The target was the ATP-dependent Clp protease adaptor ClpS.

Target sequence: MLKRVLATTLPDTDVEALQRALNERLPRYAVILYNDDYHAMDYVVEALVKSVPDLIVEEAVGIMFEAHNTGSAVVIVCLLEQAELYRDRIQSYGLGAGIKKE

Starting antibody Fv, numbered sequentially along each chain: VH: QVQLVQSGAEVKKPGASVKVSCKASGYTPTIYAIEWVRQAPRQGLEWMGEIYLETDYVRLNQKFKDRVTMTRDTSTSTVYMELSSLRSEDTAVYYCARKELGVGMNYWGQGTLVTVSS VL: DIVMTQTPLSLSVTPGQPASISCRSSQSLLYLGAENYLYWYLHKPGQPPQLLIYEASNRYSGVPDRFSGSGSGTDFTLKISRVEAEDVGVYYCMQQFQTPLTFGGGTKVEIK

The predicted pose of the binder on its target:
């Protein structure tokens, strides 16, 4: 909605700059993976990589180890809508996940 | 070349413990586990658990959780599996195997026969 | 635990003829269109087990192309197009979907 209103009243370069400024002020959320004692490592790593496109295998392995060792791990930090999407995707693989405001 | 060399055969009495070693040599990928798999006489393969050398990550088959300890010595690239309170049913060949992410157990030790008898 | 059921328990095969081994899991090893977490191993007499097939259908390095894996979900098959004397041993399927990792009961392949 805000994008459309601003696009009709401002030049394109001004709209992009305003959107950037607004996004920088929005709160960030950490997507949290909780420890899972049931699924094998290969499955957990694949679930993370498929749920969060920016993750590579090495990062997913590190996240899984941290969750195992400490009970939970931060998967990624992002805006609320994206964090909710990633949490829901990870949960759809049968893994424990949540979000936490930074 | 990747090699897994296990300690030699052991004969134990019921109630004792056994500690089997598995020394890895050759190329070490960033991400792998050492798996422990056993085979009793005339039986199939049974997974006991896994340990990662680069971390304290250990997963055990619930069947053995109270009797199995898996440890590592990173300075010698050696992992250990200790099975306590031995019973005659624990007579088996015990294998270590390296499991690589996305591939499976692609390198196996030669096996260690553990015999539990009165 | 995921139960893996293999059939048959044994095969006696004339050299050069095909063999087929079935493995069924008690629950799906395929999740959201991802890989099937199903593996095949061969345990030859006097040797440790060796990996043949990973993720249901991929031959491991050095495995002859007469070995092929197929199937998805709960039903999997290992085929040997032309059995050779060196193929004698016990074949195991194994799942890597959840712990404990579990093997099938094994299928013994012999030459008659």
């Amino acid at each position: 909605m805000l994008k459309r209103v601003l696009a009709t009243t401002l030049p394109d370069t001004d709209v992009e700059a305003l959107q950037r400024a607004l996004n920088e002020r929005l709160p960030r959320y950490a997507v949290i993976l909780y420890n899972d004692d049931y699924h094998a490592m290969d499955y957990v790593v694949e679930a993370l990589v498929k749920s969060v496109p920016d993750l590579i295998v090495e990062e997913a392995v590190g996240i899984m180890f941290e969750a195992h060792n400490t009970g939970s791990a931060v998967v990624i930090v992002c805006l609320l809508e994206q964090a909710e999407l990633y949490r829901d995707r990870i949960q759809s693989y049968g893994l424990g996940a949540g979000i936490k405001k930074e | 070349q990747v090699q897994l060399v296990q300690s030699g055969a052991e004969v134990k009495k019921p109630g004792a413990s056994v500690k089997v070693s598995c020394k890895a040599s050759g190329y070490t990928p960033t991400i792998y586990a050492i798996e422990w798999v056993r085979q009793a006489p005339r039986q199939g393969l049974e997974w006991m658990g896994e340990i990662y050398l680069e971390t304290d990550y250990v997963r055990l088959n619930q069947k053995f959780k109270d009797r199995v300890t898996m440890t590592r010595d990173t300075s010698t690239s050696t992992v250990y599996m200790e099975l306590s309170s031995l019973r005659s049913e624990d007579t088996a060949v015990y294998y270590c195997a390296r499991k690589e992410l996305g591939v499976g157990m692609n390198y196996w030790g030669q096996g260690t026969l553990v015999t539990v008898s009165s | 635990d995921i139960v893996m059921t293999q059939t048959p328990l044994s095969l006696s095969v004339t050299p050069g003829q095909p063999a087929s081994i079935s493995c069924r899991s008690s629950q799906s090893l395929l999740y959201l269109g991802a890989e099937n977490y199903l593996y095949w191993y061969l345990h030859k007499p006097g040797q440790p087990p060796q990996l043949l097939i990973y993720e249901a259908s991929n031959r491991y390095s050095g495995v002859p192309d007469r070995f092929s894996g197929s199937g998805s979900g709960t039903d999997f098959t290992l085929k040997i197009s032309r059995v050779e004397a060196e193929d004698v041993g016990v074949y195991y399927c194994m799942q890597q979907f959840q712990t404990p990792l579990t093997f099938g009961g094994g299928t013994k392949v012999e030459i008659k």

All structures and binding effects described here were computed, not measured.

## Mutant 1

Changing light glutamine 98 to alanine, in CDR-L3, was predicted to boost binding. Glutamine had only grazed target Tyr38, His39 and Ala40. Alanine rested against Tyr38, which also gained contacts with light Gln27 and Phe97, suggesting that the smaller residue allowed a closer fit. This mutant became the reference, the design on which the next was built and against which it was judged.

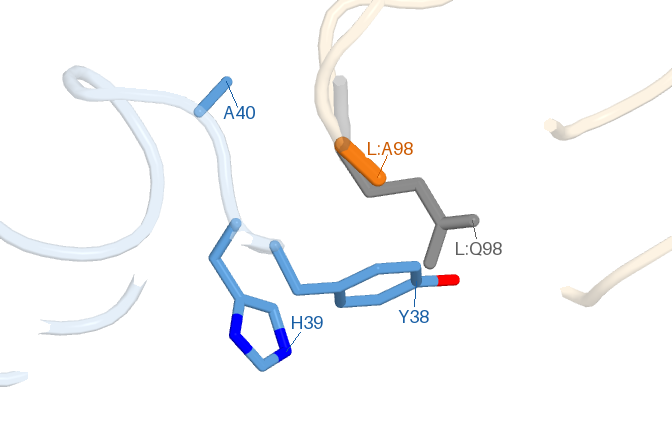
Light glutamine 98 (gray) to alanine (orange), with target Tyr38, His39 and Ala40 (blue). These views use one predicted model apiece and draw its polar contacts as dashes; only those that persist from model to model count as bonds in the text.

## Mutant 2

Light tyrosine 37 to arginine, with light alanine 98 to leucine, was computed to be neutral. Arginine exchanged a hydrogen bond to target Glu46 for a salt bridge but lost contact with Tyr43, while leucine shifted from target Tyr38 to His39. Gains and losses may have cancelled.

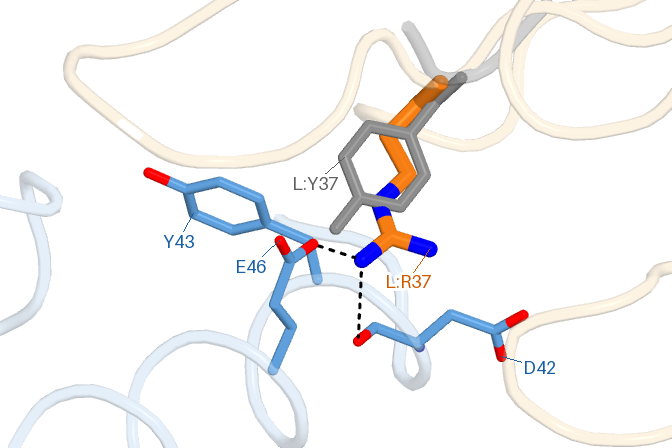
Light tyrosine 37 to arginine, with target Asp42, Tyr43 and Glu46.

## Mutant 3

Light phenylalanine 97 to tyrosine was predicted to be tolerated, without benefit. Either ring lay against target Tyr38, His39 and Tyr43, and the backbone hydrogen bond to Ala40 persisted. The added hydroxyl found no target partner.

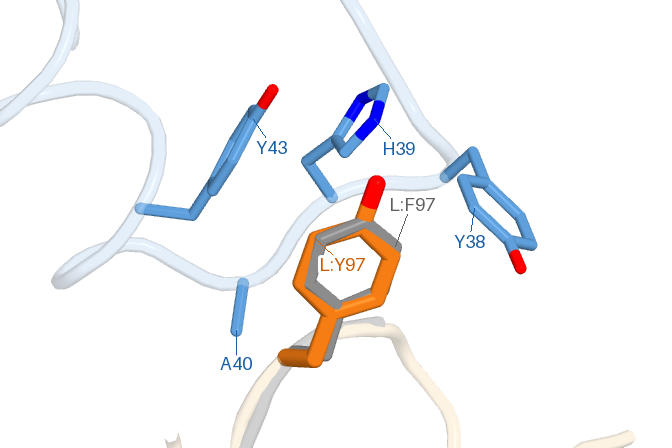
Light phenylalanine 97 to tyrosine, with target Tyr38, His39, Ala40 and Tyr43.

## Mutant 4

Two CDR-H2 replacements, heavy tyrosine 57 to lysine and heavy arginine 59 to asparagine, were predicted to be severely damaging. Tyrosine had covered target Met64, Phe65 and His68, whereas lysine reached only Phe65. Asparagine lost arginine's hydrogen bond to the target His39 backbone. A flexible, charged chain was probably a poor substitute for a ring on this largely nonpolar patch, although neither replacement was tested alone.

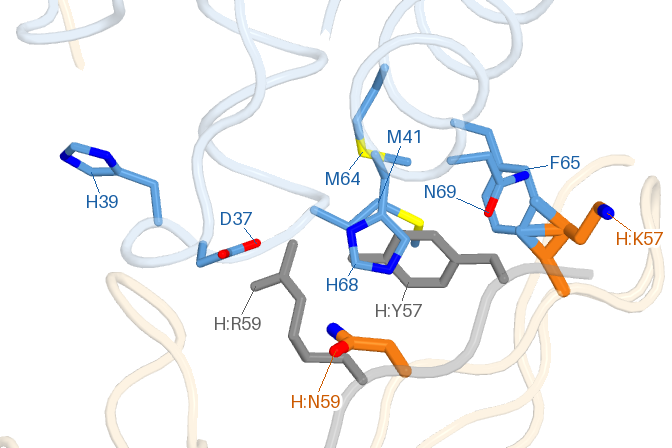
Heavy tyrosine 57 to lysine and arginine 59 to asparagine, with target residues including His39, Met64, Phe65 and His68.

## Mutant 5

Light tyrosine 37 to tryptophan was expected to leave affinity about the same. The larger ring kept contact with target Asp42 and Tyr43, and its packing against Glu46 perhaps offset the hydrogen bond lost there.

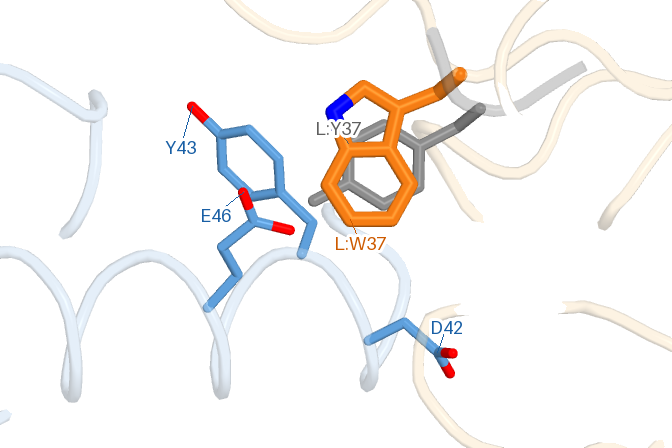
Light tyrosine 37 to tryptophan, with target Asp42, Tyr43 and Glu46.

## Mutant 6

In CDR-L1, light tyrosine 31 to leucine was favored by the calculation. Leucine retained contacts with target Tyr43 and Tyr93 and added Glu46 and Ala47, while light Ala34 reached target Lys50. A branched side chain apparently fitted this helical surface better than a flat ring. The mutant became the reference.

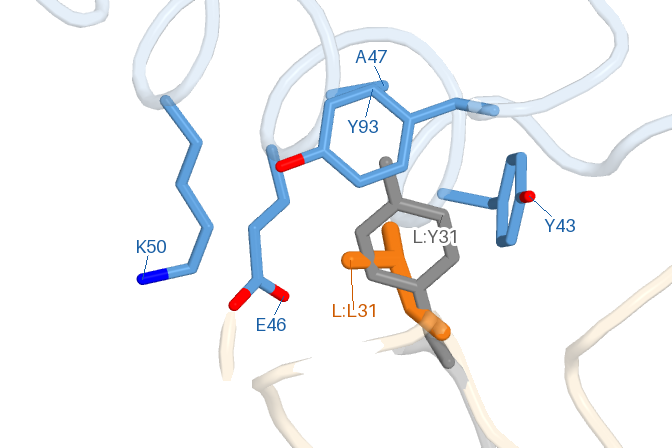
Light tyrosine 31 to leucine, with target Tyr43, Glu46, Ala47, Lys50 and Tyr93.

## Mutant 7

Light leucine 32 to lysine was expected to enhance affinity. Leucine had scarcely reached target Tyr93; lysine lay against it and hydrogen-bonded to target Ser92. A long hydrocarbon stem ending in an amine plausibly served both purposes. The replacement was carried forward.

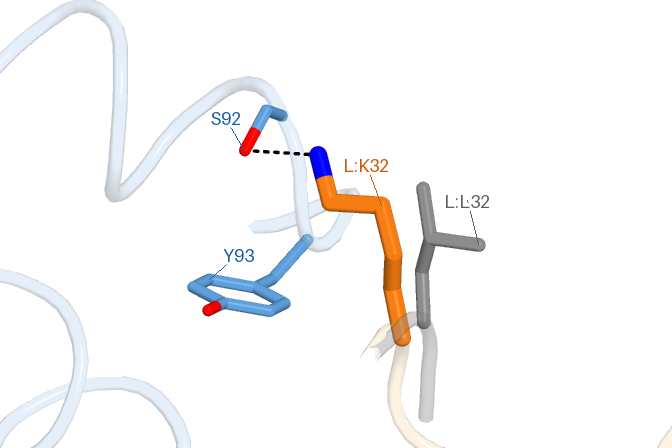
Light leucine 32 to lysine, with target Ser92 and Tyr93.

## Mutant 8

Heavy tyrosine 52 to leucine made little difference to predicted binding. Leucine kept contact with target Met41 but gave up Phe65. Heavy Tyr57 now touched Met41 too, possibly compensating.

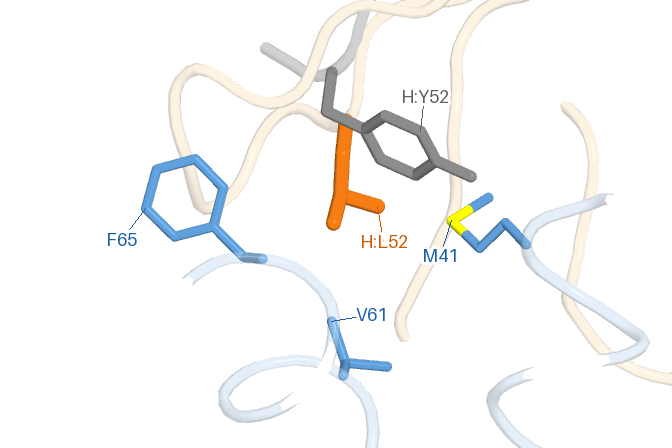
Heavy tyrosine 52 to leucine, with target Met41, Val61 and Phe65.

## Mutant 9

Together, light phenylalanine 97 to valine and light alanine 98 to tyrosine were computed to be highly unfavorable. Valine preserved the backbone bond to target Ala40 and contact with Tyr43, but lost Tyr38 and His39. The new tyrosine met target His39 instead of Tyr38. Losing Tyr38 from both positions was a likely cause, though their shares could not be separated.

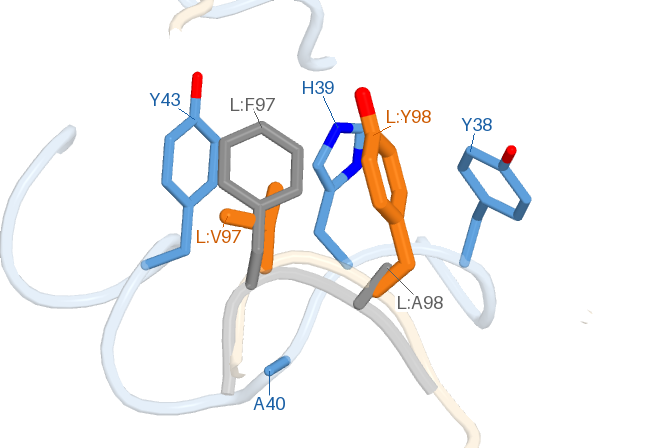
Light phenylalanine 97 to valine and alanine 98 to tyrosine, with target Tyr38, His39, Ala40 and Tyr43.

## Mutant 10

Heavy isoleucine 31 to tyrosine, with heavy threonine 55 to tryptophan, left computed binding essentially unchanged. Tyrosine added target Glu58 to the existing Val61 contact, and tryptophan touched target Phe65 as threonine had. The extra bulk brought no evident advantage.

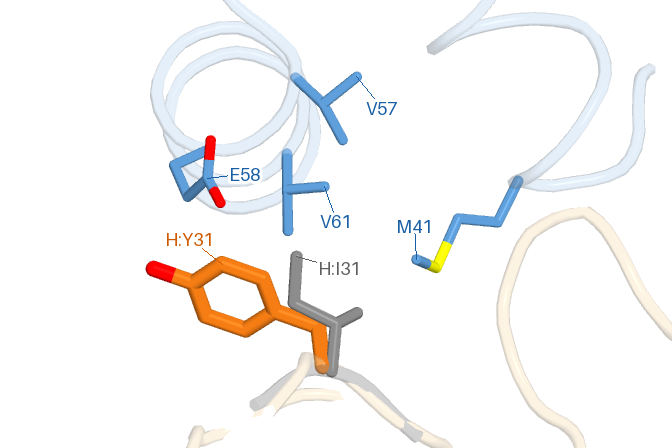
Heavy isoleucine 31 to tyrosine, with target Met41, Val57, Glu58 and Val61.

## Mutant 11

Returning light alanine 98 to glutamine was predicted to diminish binding sharply. Although glutamine hydrogen-bonded to target Tyr38, light Phe97 lost its contact with that ring. This mirrored mutant 1 and suggested that the aromatic packing was worth more than the added bond.

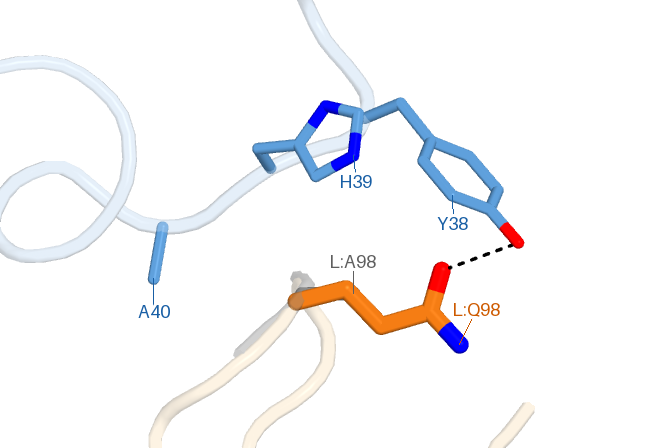
Light alanine 98 to glutamine, with target Tyr38, His39 and Ala40.

## Mutant 12

Combining heavy alanine 33 to phenylalanine with light glutamate 35 to threonine was predicted to be advantageous. In CDR-H1, where alanine had made no lasting contact, phenylalanine reached target Met41 and Phe65. In CDR-L1, threonine removed a negative charge beside target Glu46 and hydrogen-bonded to it. Hydrophobic packing, relief of repulsion or both could have been responsible. Both replacements entered the reference.

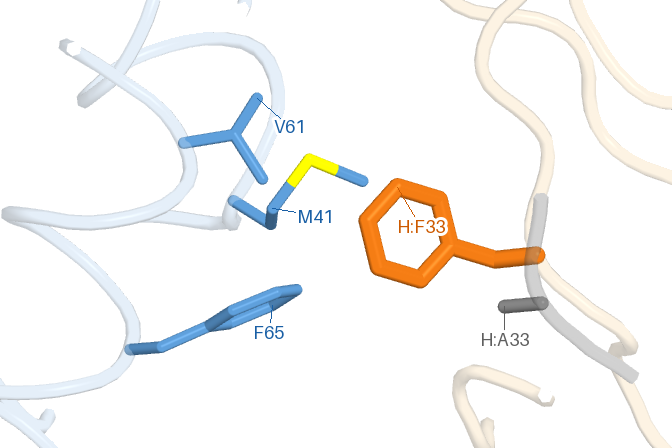
Heavy alanine 33 to phenylalanine, with target Met41, Val61 and Phe65.

## Mutant 13

Heavy tyrosine 52 to asparagine was neither favored nor disfavored by the calculation. Like tyrosine, asparagine touched target Phe65. As in mutant 8, the position seemed not to need a ring.

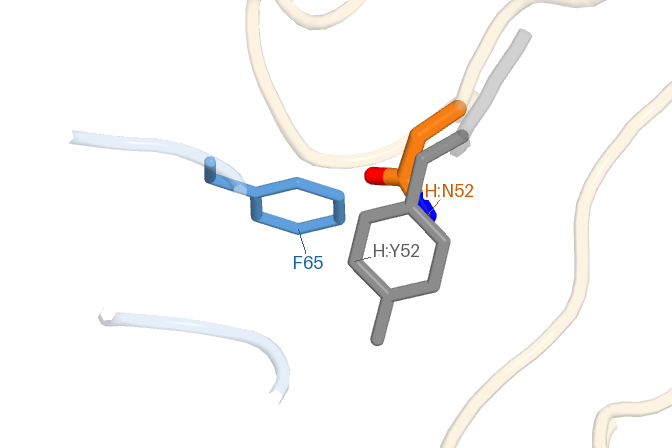
Heavy tyrosine 52 to asparagine, with target Phe65.

## Mutant 14

Light threonine 99 to tyrosine was computed to be neutral. The side-chain hydrogen bond moved from the backbone of target Asp37 to that of Met41. The backbone-to-backbone bond with target Tyr38 survived, which may explain the tolerance.

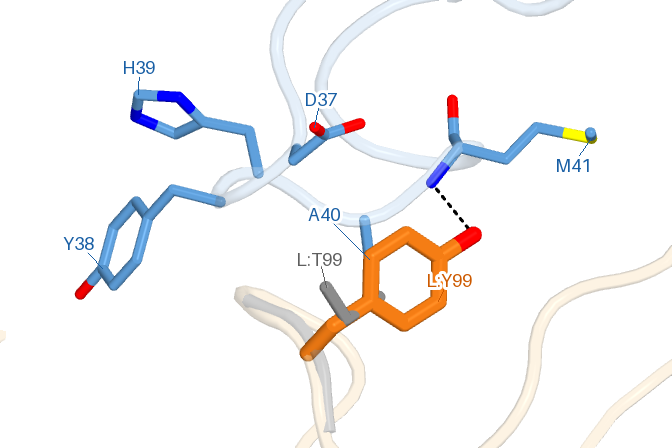
Light threonine 99 to tyrosine, with target Asp37 through Met41.

## Mutant 15

Light threonine 35 to arginine was expected to reduce affinity. A salt bridge replaced the hydrogen bond to target Glu46, but the positive charge lay near target Lys50, and light Tyr37 lost its bond to the target Asp42 backbone. With opposite target charges so close together, a neutral residue probably avoided repulsion from either.

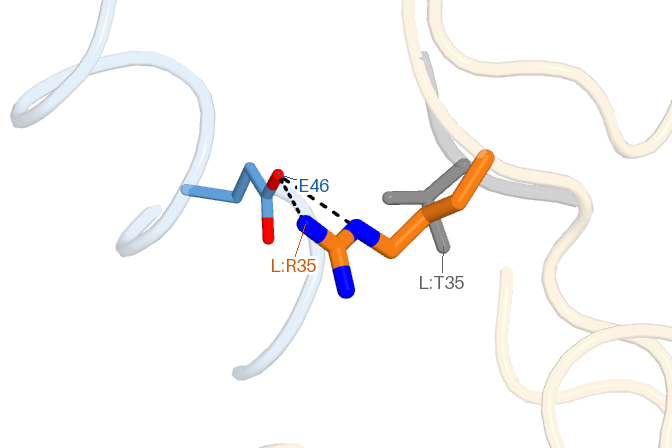
Light threonine 35 to arginine, with target Glu46.

## Mutant 16

Heavy arginine 59 to threonine was predicted to have little effect. Threonine lost the hydrogen bond to the target His39 backbone and only brushed His68. Arginine's contacts thus appeared dispensable, pointing to the loss of heavy Tyr57 as the likelier problem in mutant 4.

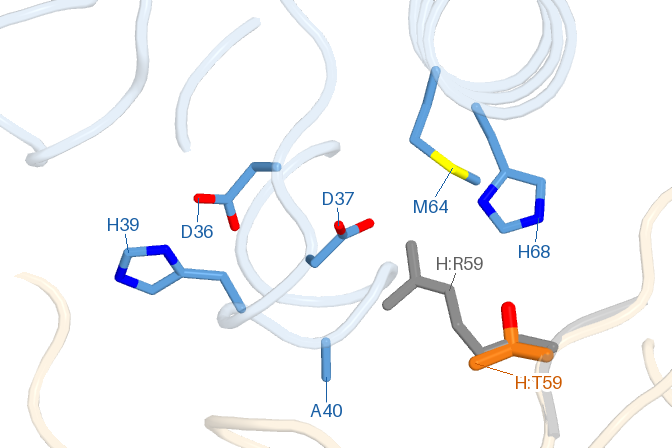
Heavy arginine 59 to threonine, with target residues including Asp37, His39 and His68.

## Mutant 17

Light phenylalanine 97 to tyrosine, repeated in the current reference, was again computed to be neutral. The ring's contacts with target Tyr38, His39 and Tyr43 remained, as did the backbone bond to Ala40.

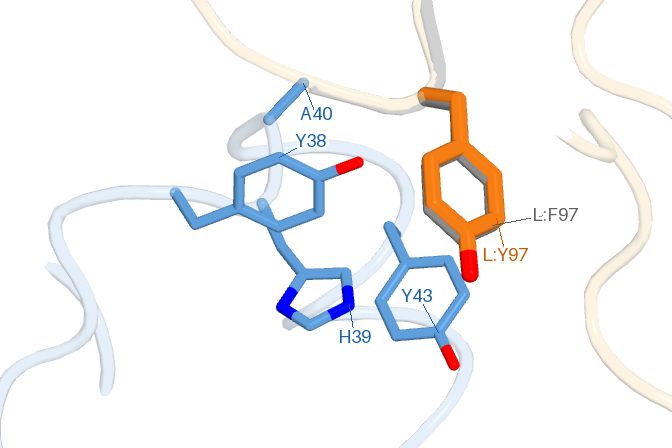
Light phenylalanine 97 to tyrosine, with target Tyr38, His39, Ala40 and Tyr43.

## Mutant 18

Heavy arginine 59 to lysine, with light tyrosine 37 to asparagine, was disfavored by the calculation. Lysine traded target His39 and His68 for Asp37. Asparagine lost tyrosine's hydrogen bonds to target Asp42 and Glu46 and hardly reached Tyr43. Because heavy position 59 had accepted threonine, the light replacement was the more probable cause, though it was not isolated.

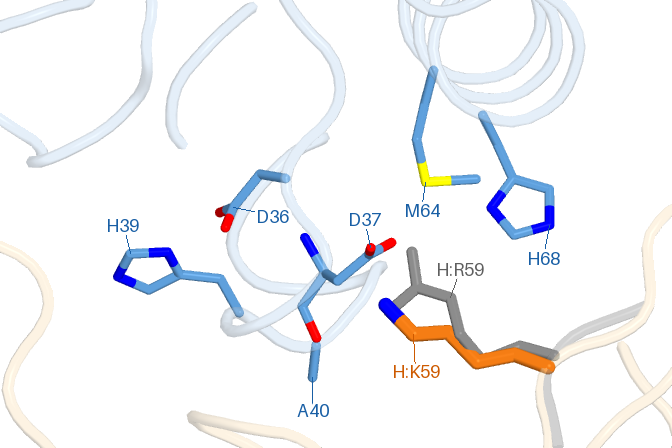
Heavy arginine 59 to lysine, with target residues including Asp37, His39 and His68.

## The final design

Mutant 12 was the best overall and was predicted to bind far better than the starting antibody. It carried heavy Phe33 and light Leu31, Lys32, Thr35 and Ala98.

Final sequence: VH: QVQLVQSGAEVKKPGASVKVSCKASGYTPTIYFIEWVRQAPRQGLEWMGEIYLETDYVRLNQKFKDRVTMTRDTSTSTVYMELSSLRSEDTAVYYCARKELGVGMNYWGQGTLVTVSS VL: DIVMTQTPLSLSVTPGQPASISCRSSQSLLLKGATNYLYWYLHKPGQPPQLLIYEASNRYSGVPDRFSGSGSGTDFTLKISRVEAEDVGVYYCMQQFATPLTFGGGTKVEIK

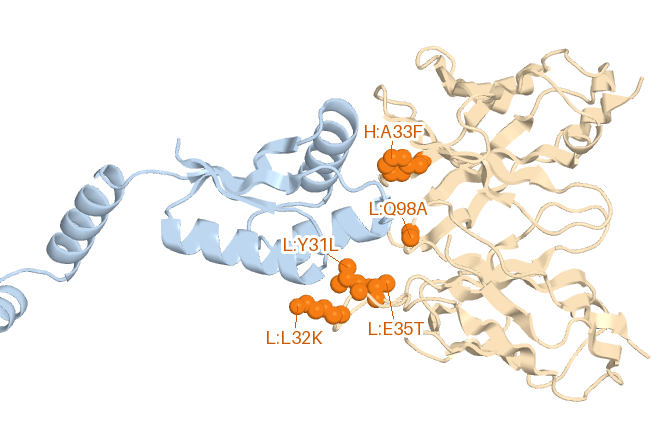
The final complex, with the target pale blue, the binder pale orange and side chains that differ from the start as orange spheres.

## What ClpS wants from a binder

At the target loop around Tyr38, the predictions favored an aromatic ring at light 97 beside alanine at light 98, with backbone hydrogen bonds from light 97 and 99. Along the helix bearing target Tyr43, Glu46 and Lys50, they favored a branched hydrophobic residue at light 31 and, less certainly, a neutral polar one at light 35 and a large one at light 37. Lysine at light 32 suited target Ser92 and Tyr93. Around target Met41 and Phe65, aromatic residues at heavy 33 and 57 appeared useful, although that evidence came from paired replacements. Heavy 52 and 59 accepted smaller side chains.

The calculations argued against glutamine at light 98, charge at light 35, and combinations that stripped ring contacts from heavy 57 or light 97 or shortened light 37. A new hydrogen bond or salt bridge did not ensure better predicted binding when it disturbed neighboring packing or brought like charges together.